# Substitutions in a minibinder against a bacterial peroxiredoxin

An isoleucine on a loop, just past the end of a β-strand, is the landmark of this site on a bacterial thioredoxin-dependent peroxiredoxin.

Target sequence: MARLSNGQRFPNLQVPAVGGGTLNLPDDLAGQFGVVLIYRGSWCPYCNAQLAAFQRANDTLTALGVRVAALSSDDEEASRQLVESRRLGFPVGHSADIATVAEATGAYVNDEPHHLQSTGFVLAPDGTVLTAVYSSGAIGRLVPDDVAGLVRYIQEHS

Starting minibinder, 63 residues: MKIRKFKLSEDKKKIEIEAENYTIYIYFKKDIKSMTVEFKPDKDEGLPPIGLRPFLIIKKVLQ

Predicted complex (target, then binder):
């Protein structure tokens, strides 16, 4: 599996969305900076903390022209409970096919139990990858302060 | 958050940061606008939560 190259367009991914419809990436984030969060599952306390942190930062990120979306291989019910309990206001995809996402994005996969490892991307408004954050284990993930810092840096130096 | 080793490649396109229980590899094209960050834990247990600020570290190194 190949990691996404910097400057490469984010691959087309479609997963069902919590609340109905489909999360279509990168197109649903196009026109602004995008954040794509692939998380391990609602059972993971680090993923819960990450998503809650992105929700707390969401007003700041929106003011910076950043839109957030998240997805995992969790089923609809687990994902809906996570969205409700954390009051997530950004789109959350569920039931992602692990092999499809890993092959498309280079995300690491844990075999037993079977899940995607935490993987984060910051996208330019045209869907090209500005930053990719991979982890081969339980820790290491994109955090909202790093997104804000990167986007501010780009805006100040362009 | 003890950094045990910090390496910057001669071409300034690669940073390796070795901490207590994990290594971070950062690859980029001369600035922080285009980078890949990879966390490689030595083991999955007992690791600190993510809160490292690699973008701030890179910004200081590339000044």
């Amino acid at each position: 599996m190949a990691r996404l190259s910097n400057g490469q367009r984010f691959p087309n991914l479609q997963v069902p969305a919590v609340g109905g419809g489909t999360l279509n990436l990168p197109d649903d984030l196009a026109g602004q900076f995008g954040v794509v969060l692939i998380y391990r599952g609602s059972w993971c306390p680090y993923c819960n903390a990450q998503l809650a942190a992105f929700q707390r930062a969401n007003d700041t990120l929106t003011a910076l022209g950043v839109r957030v979306a998240a997805l995992s291989s969790d089923d609809e019910e687990a994902s809906r409970q996570l969205v409700e309990s954390r009051r997530l206001g950004f789109p959350v995809g569920h039931s992602a096919d692990i092999a499809t996402v890993a092959e498309a994005t280079g995300a690491y996969v844990n075999d037993e139990p079977h899940h995607l490892q935490s993987t984060g991307f910051v996208l330019a408004p045209d869907g090209t990858v500005l930053t990719a954050v991979y982890s081969s284990g339980a820790i290491g993930r994109l955090v909202p302060d790093d997104v804000a810092g990167l986007v501010r840096y780009i805006q100040e130096h362009s | 958050m003890k950094i045990r080793k910090f390496k910057l490649s001669e071409d300034k396109k690669k940073i390796e940061i070795e901490a207590e229980n994990y290594t971070i590899y950062i690859y980029f094209k001369k600035d922080i606008k285009s980078m890949t960050v990879e966390f490689k834990p030595d083991k999955d247990e007992g690791l600190p939560p993510i809160g490292l600020r690699p973008f701030l570290i890179i910004k200081k190194v590339l000044q």

That isoleucine is target I139, and binder Y22, L47 and I50 gather around it. The binder's fourth strand pairs with the target backbone from L130 to S136, while binder I32, K33 and F55 meet the target helix bearing L150 and Y153.

All structures and outcomes here are computed, not measured. Each mutant is compared with the parent sequence, the best design so far, which changes only when a mutant improves on it.

## V37Y, P48W and R53K

Problem: Is this mutant predicted to hold the target as well as before?

Solution: No, less well. In the parent sequence, strand residue V37 rests against target V133, loop residue P48 grazes target I139, and R53 forms a salt bridge with target D146. The mutant has no reliable pose. Tyrosine may crowd the paired strands, but any of the three substitutions could be responsible.

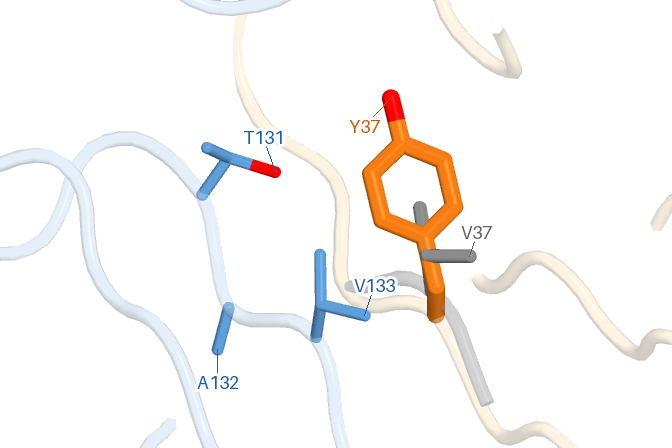
V37Y beside target T131, A132 and V133, with the old side chain gray, the new one orange and target residues blue. In every panel, a dashed line is a polar contact in that particular model; only those that persist from model to model count as bonds in the text.

## Y27V

Problem: Any predicted binding penalty from Y27V?

Solution: Yes, a penalty. Y27, on the binder's third strand, only brushes target R3 and N6, yet the mutant cannot be placed with confidence. Such faint contacts do not explain the loss.

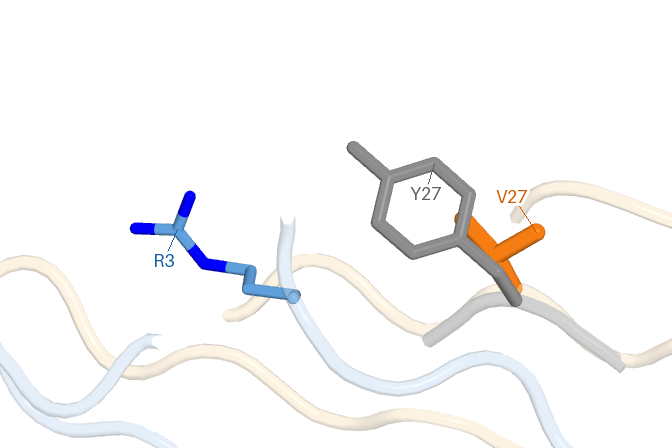
Y27V near target R3.

## K33N, E38A and L52Y

Problem: Is this mutant's modelled binding stronger or weaker?

Solution: Weaker, with an uncertain pose. Loop residue K33 originally lies along target Y153, I154 and H157, strand residue E38 bonds to target R3 and Y108, and L52 skims target D146. Alanine cannot supply E38's salt bridge and asparagine lacks lysine's reach, though neither cost is isolated.

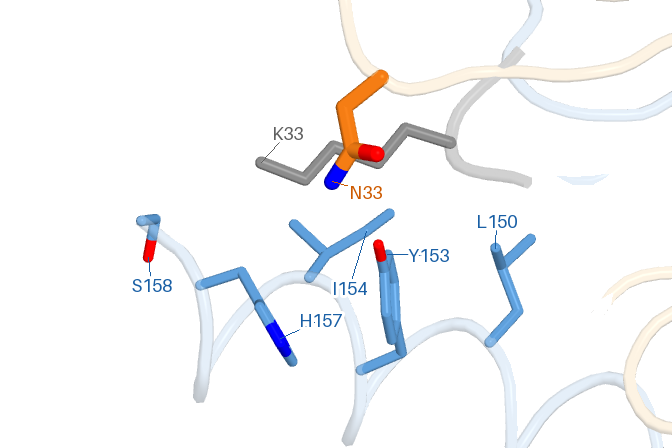
K33N beside target Y153, I154 and H157.

## F28S, R53Y and F55S

Problem: Is this mutant expected to keep its grip?

Solution: No, it holds less well, and no dependable pose emerges. Beforehand, F28 grazes target N6, R53 pairs with target D146, and helix residue F55 leans on target L150. Removing both a complementary charge and a hydrophobic contact plausibly hurts.

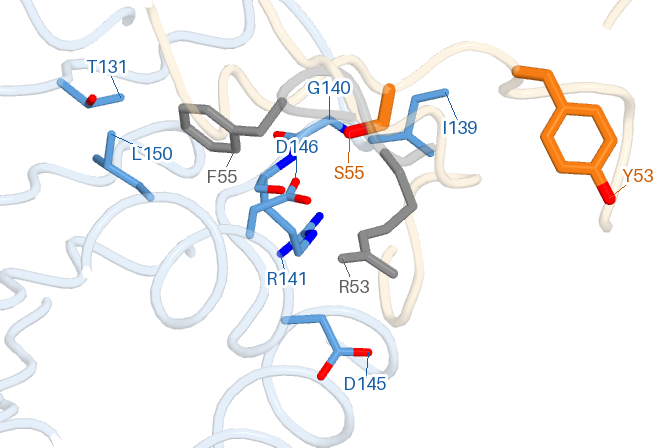
R53Y and F55S laid onto the earlier pose, near target D145, D146 and L150.

## D44L

Problem: Does D44L carry a computed binding penalty?

Solution: It does. Loop residue D44 lightly touches target G137 and A138, and the mutant's placement is unclear. Leucine may suit the polar backbone there poorly, since its side chain cannot form hydrogen bonds.

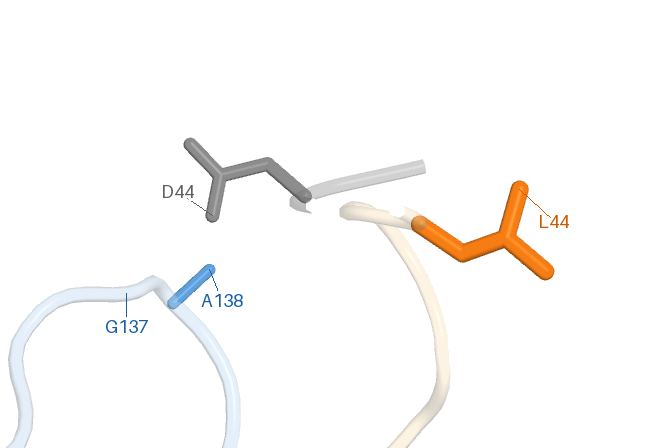
D44L beside target G137 and A138.

## F28L

Problem: Stronger or weaker predicted binding with F28L?

Solution: Stronger, and F28L joins the parent sequence. On the third strand, phenylalanine scarcely reaches target N6 and leucine makes no lasting contact, while binder L47 leaves target I139. The contacts do not explain the gain, which may arise within the binder's fold.

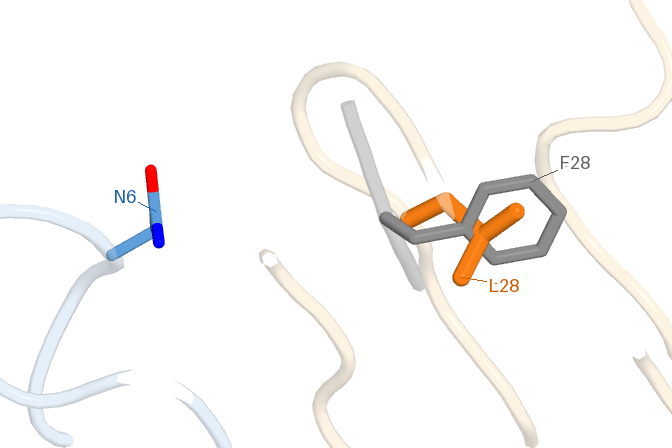
F28L near target N6.

## F39L

Problem: Does the F39L mutant hold on as well in the prediction?

Solution: No, far less well, and it has no trustworthy pose. F39 pairs its backbone with target Y134 and S136 and sets its ring against target V133, S135 and G140. In this parent sequence, the smaller leucine may leave that space poorly filled.

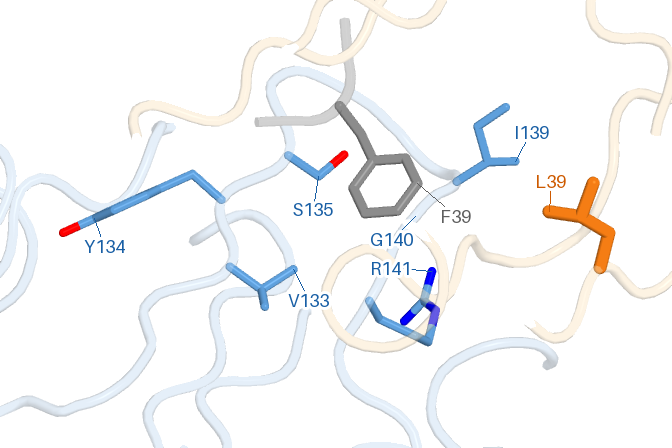
F39L laid onto the earlier pose, among target V133, S135 and G140.

## Y22R, K40E and D44S

Problem: Any expected binding penalty from these substitutions?

Solution: Yes, a large one, and the pose becomes doubtful. In the parent sequence, Y22 covers target I139, K40 hydrogen-bonds to target Y108, and D44 bonds to the backbone of target A138. A charge beside hydrophobic I139 may be costly, but all three contacts are at stake together.

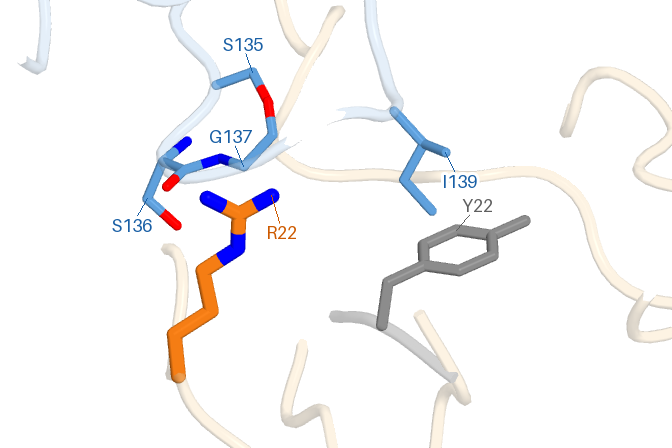
Y22R laid onto the earlier pose, near target S136, G137 and I139.

## K40S

Problem: Does K40S make computed binding stronger or weaker?

Solution: Weaker. K40, on the fourth strand, hydrogen-bonds to target Y108, whereas serine only grazes target Y108 and S136, probably because it is too short. Binder P41 also loses contact with target I139.

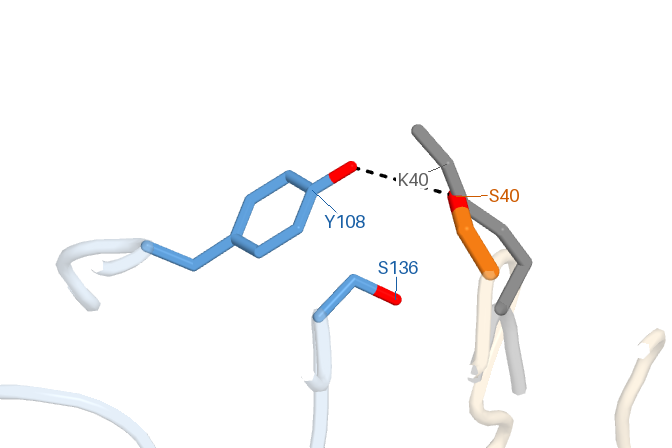
K40S beside target Y108 and S136.

## L52D

Problem: Is the L52D mutant predicted to hold on as firmly?

Solution: No, less firmly. Leucine in this loop skims target D146, and aspartate makes only faint contacts with target R141, V143 and D146. Lost hydrophobic surface or repulsion from D146 could be the cause.

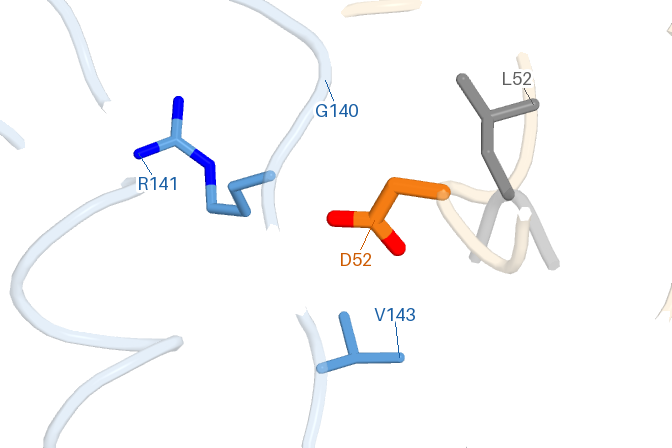
L52D near target G140, R141 and V143.

## F39L, P41S and G51E

Problem: Any modelled binding penalty from this combination?

Solution: None; it is a large bonus, and all three enter the parent sequence. L39 keeps the strand pairing without the ring's packing. S41 trades proline's contacts with target G137 and I139 for a backbone hydrogen bond to target S136, and E51 reaches target V143 where glycine has no stable contact.

Elsewhere, binder D44 settles against target G137 and I139, and E45 gains a salt bridge with target R40. Binder K40 and R53 lose their bonds to target Y108 and D146. Since F39L alone fares far worse, its effect appears to depend on its companions, which perhaps let the loop rearrange.

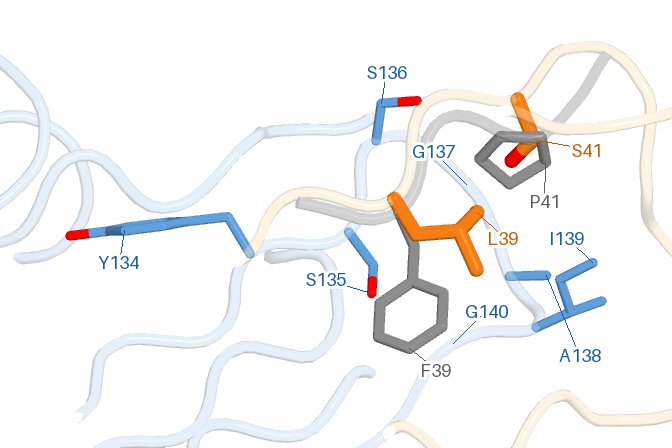
F39L and P41S along target Y134 through G140.

## L47D and F55Q

Problem: Is expected binding stronger or weaker with this pair?

Solution: Far weaker, with no reliable pose. Beforehand, the backbone of L47 bonds to target Y46, and F55 lies against target G149, L150 and Y153. Glutamine probably matches that hydrophobic helix face poorly, though the new loop charge may also contribute.

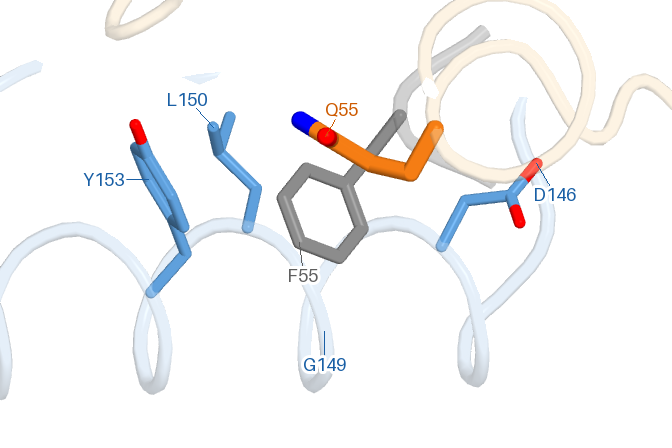
F55Q beside target D146, G149, L150 and Y153.

## S41V and L56M

Problem: Is this mutant computed to hold the target as well as before?

Solution: Yes, about as well, so the parent sequence stays. Positions 41 and 56 keep their respective backbone bonds to target S136 and D146, which need no particular side chain. V41 adds packing against target G137 and I139, but losses elsewhere, including binder E45's salt bridge, may offset the gains.

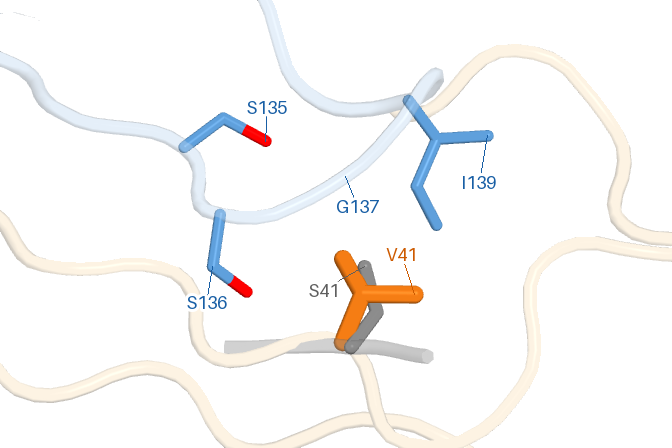
S41V near target S136, G137 and I139.

## K29R, P49L and P54I

Problem: Do these substitutions cost any predicted binding?

Solution: Yes, a great deal. Locally, R29 gains a hydrogen bond to target N6, L49 keeps proline's contact with target Y46, and I54 gains a backbone bond to target D146. However, binder D44 stops packing along target G137 to I139. Removing two rigid prolines may loosen the loop and the start of the helix.

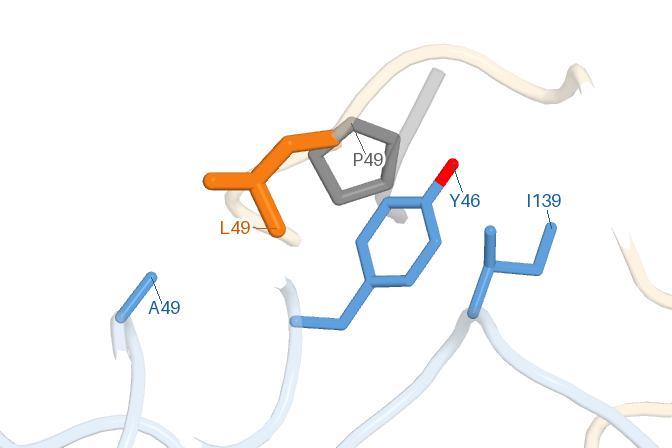
P49L beside target Y46, A49 and I139.

## L39T and L47D

Problem: Which describes this mutant's modelled binding, stronger or weaker?

Solution: Weaker, by far. Both positions keep their backbone bonds, but D47 brings a charge against target I139, and binder D44 and E45 lose contacts. Polar side chains probably suit this region poorly. L47D appears in two large losses, though never alone.

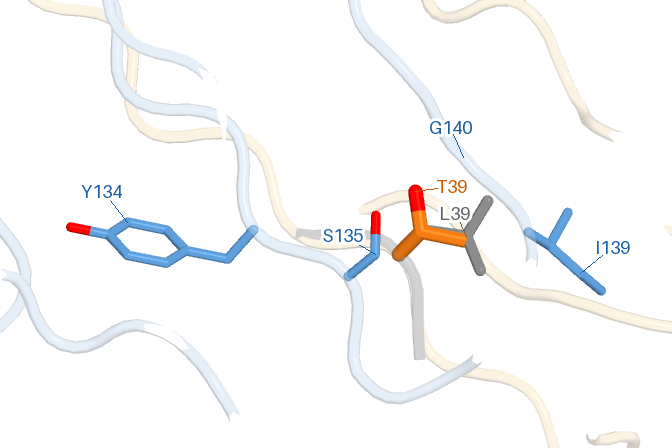
L39T among target Y134, S135, I139 and G140.

## L52H

Problem: Is the L52H mutant expected to hold on equally well?

Solution: No, far less well. L52 now nestles against target V133, G140 and R141. Histidine loses V133, the pose shifts, and binder D44 loses its packing. Together with L52D, this suggests a preference for a nonpolar side chain here.

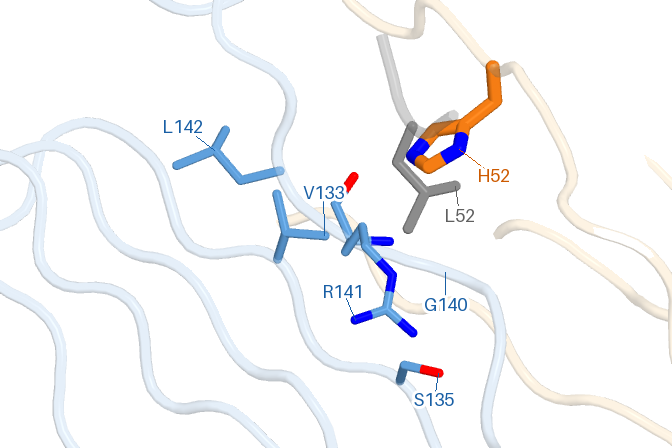
L52H beside target V133, G140 and R141.

## D44Q

Problem: Any computed binding penalty from D44Q?

Solution: Essentially none, and no bonus either, so D44 stays. Glutamine gives up close contacts with target G137 to I139, including the hydrogen bond to A138, and merely brushes the loop. New packing of binder M35 against target L150 and binder L47 against target I139 may compensate.

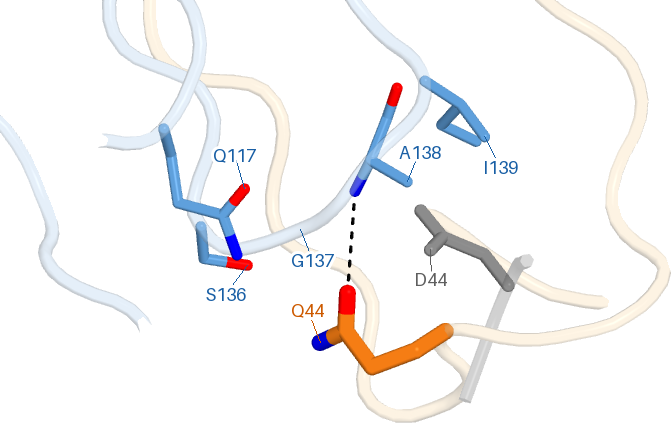
D44Q near target Q117, G137, A138 and I139.

## I32G and M35A

Problem: Stronger or weaker predicted binding from this pair?

Solution: Stronger, and both are kept. G32 gives up most of isoleucine's contact with target Y153. A35 preserves the strand pairing with target L130 and A132 and adds a backbone bond to target N6, while binder P54 now rests on target T131 and V133. Smaller side chains may allow a closer fit, but neither substitution is tested alone.

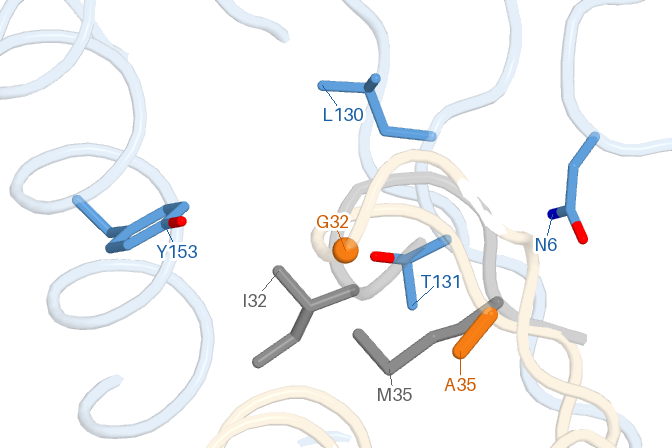
M35A and I32G near target N6, L130, T131 and Y153.

## F28L, I32G, M35A, F39L, P41S and G51E together

The best design carries these six substitutions and is predicted to bind far better than the starting minibinder, with a confidently modelled interface.

Final sequence: MKIRKFKLSEDKKKIEIEAENYTIYIYLKKDGKSATVELKSDKDEGLPPIELRPFLIIKKVLQ

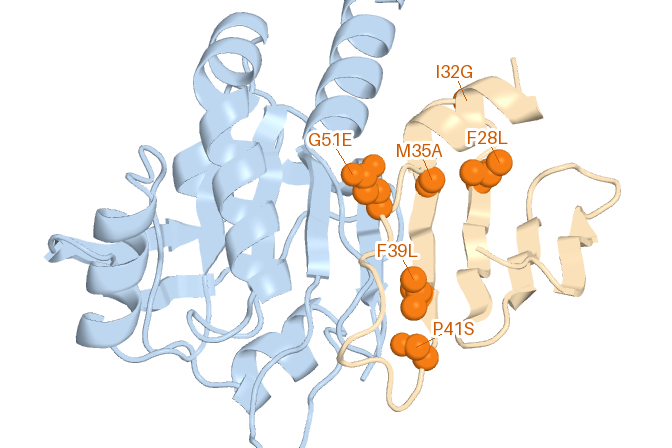
The final complex, with the target pale blue, the binder pale orange and side chains that differ from the start as orange spheres.

The predictions favor a binder strand whose backbone at positions 35, 37 and 39 pairs with target L130 through S136. In the best design these are alanine, valine and leucine, with leucine favored only alongside S41 and E51. Polar T36 and E38 lie between them, meeting target N6, R3 and Y108.

They also favor nonpolar cover: binder Y22, L47 and I50 around target I139, L52 against target V133, and F55 on the target helix. Binder P49 and P54 meet target Y46 and V133 and may stiffen the fold. Position 44 accepts aspartate or glutamine, and positions 41 and 56 tolerate valine and methionine together.

The predictions most directly discourage aspartate or histidine at binder position 52, leucine at 44, serine at 40 and valine at 27, each in the parent sequence where it is tried. Combined substitutions also suggest avoiding a charge at 22 or 47, a polar side chain at 39 or 55, and the loss of prolines 49 and 54.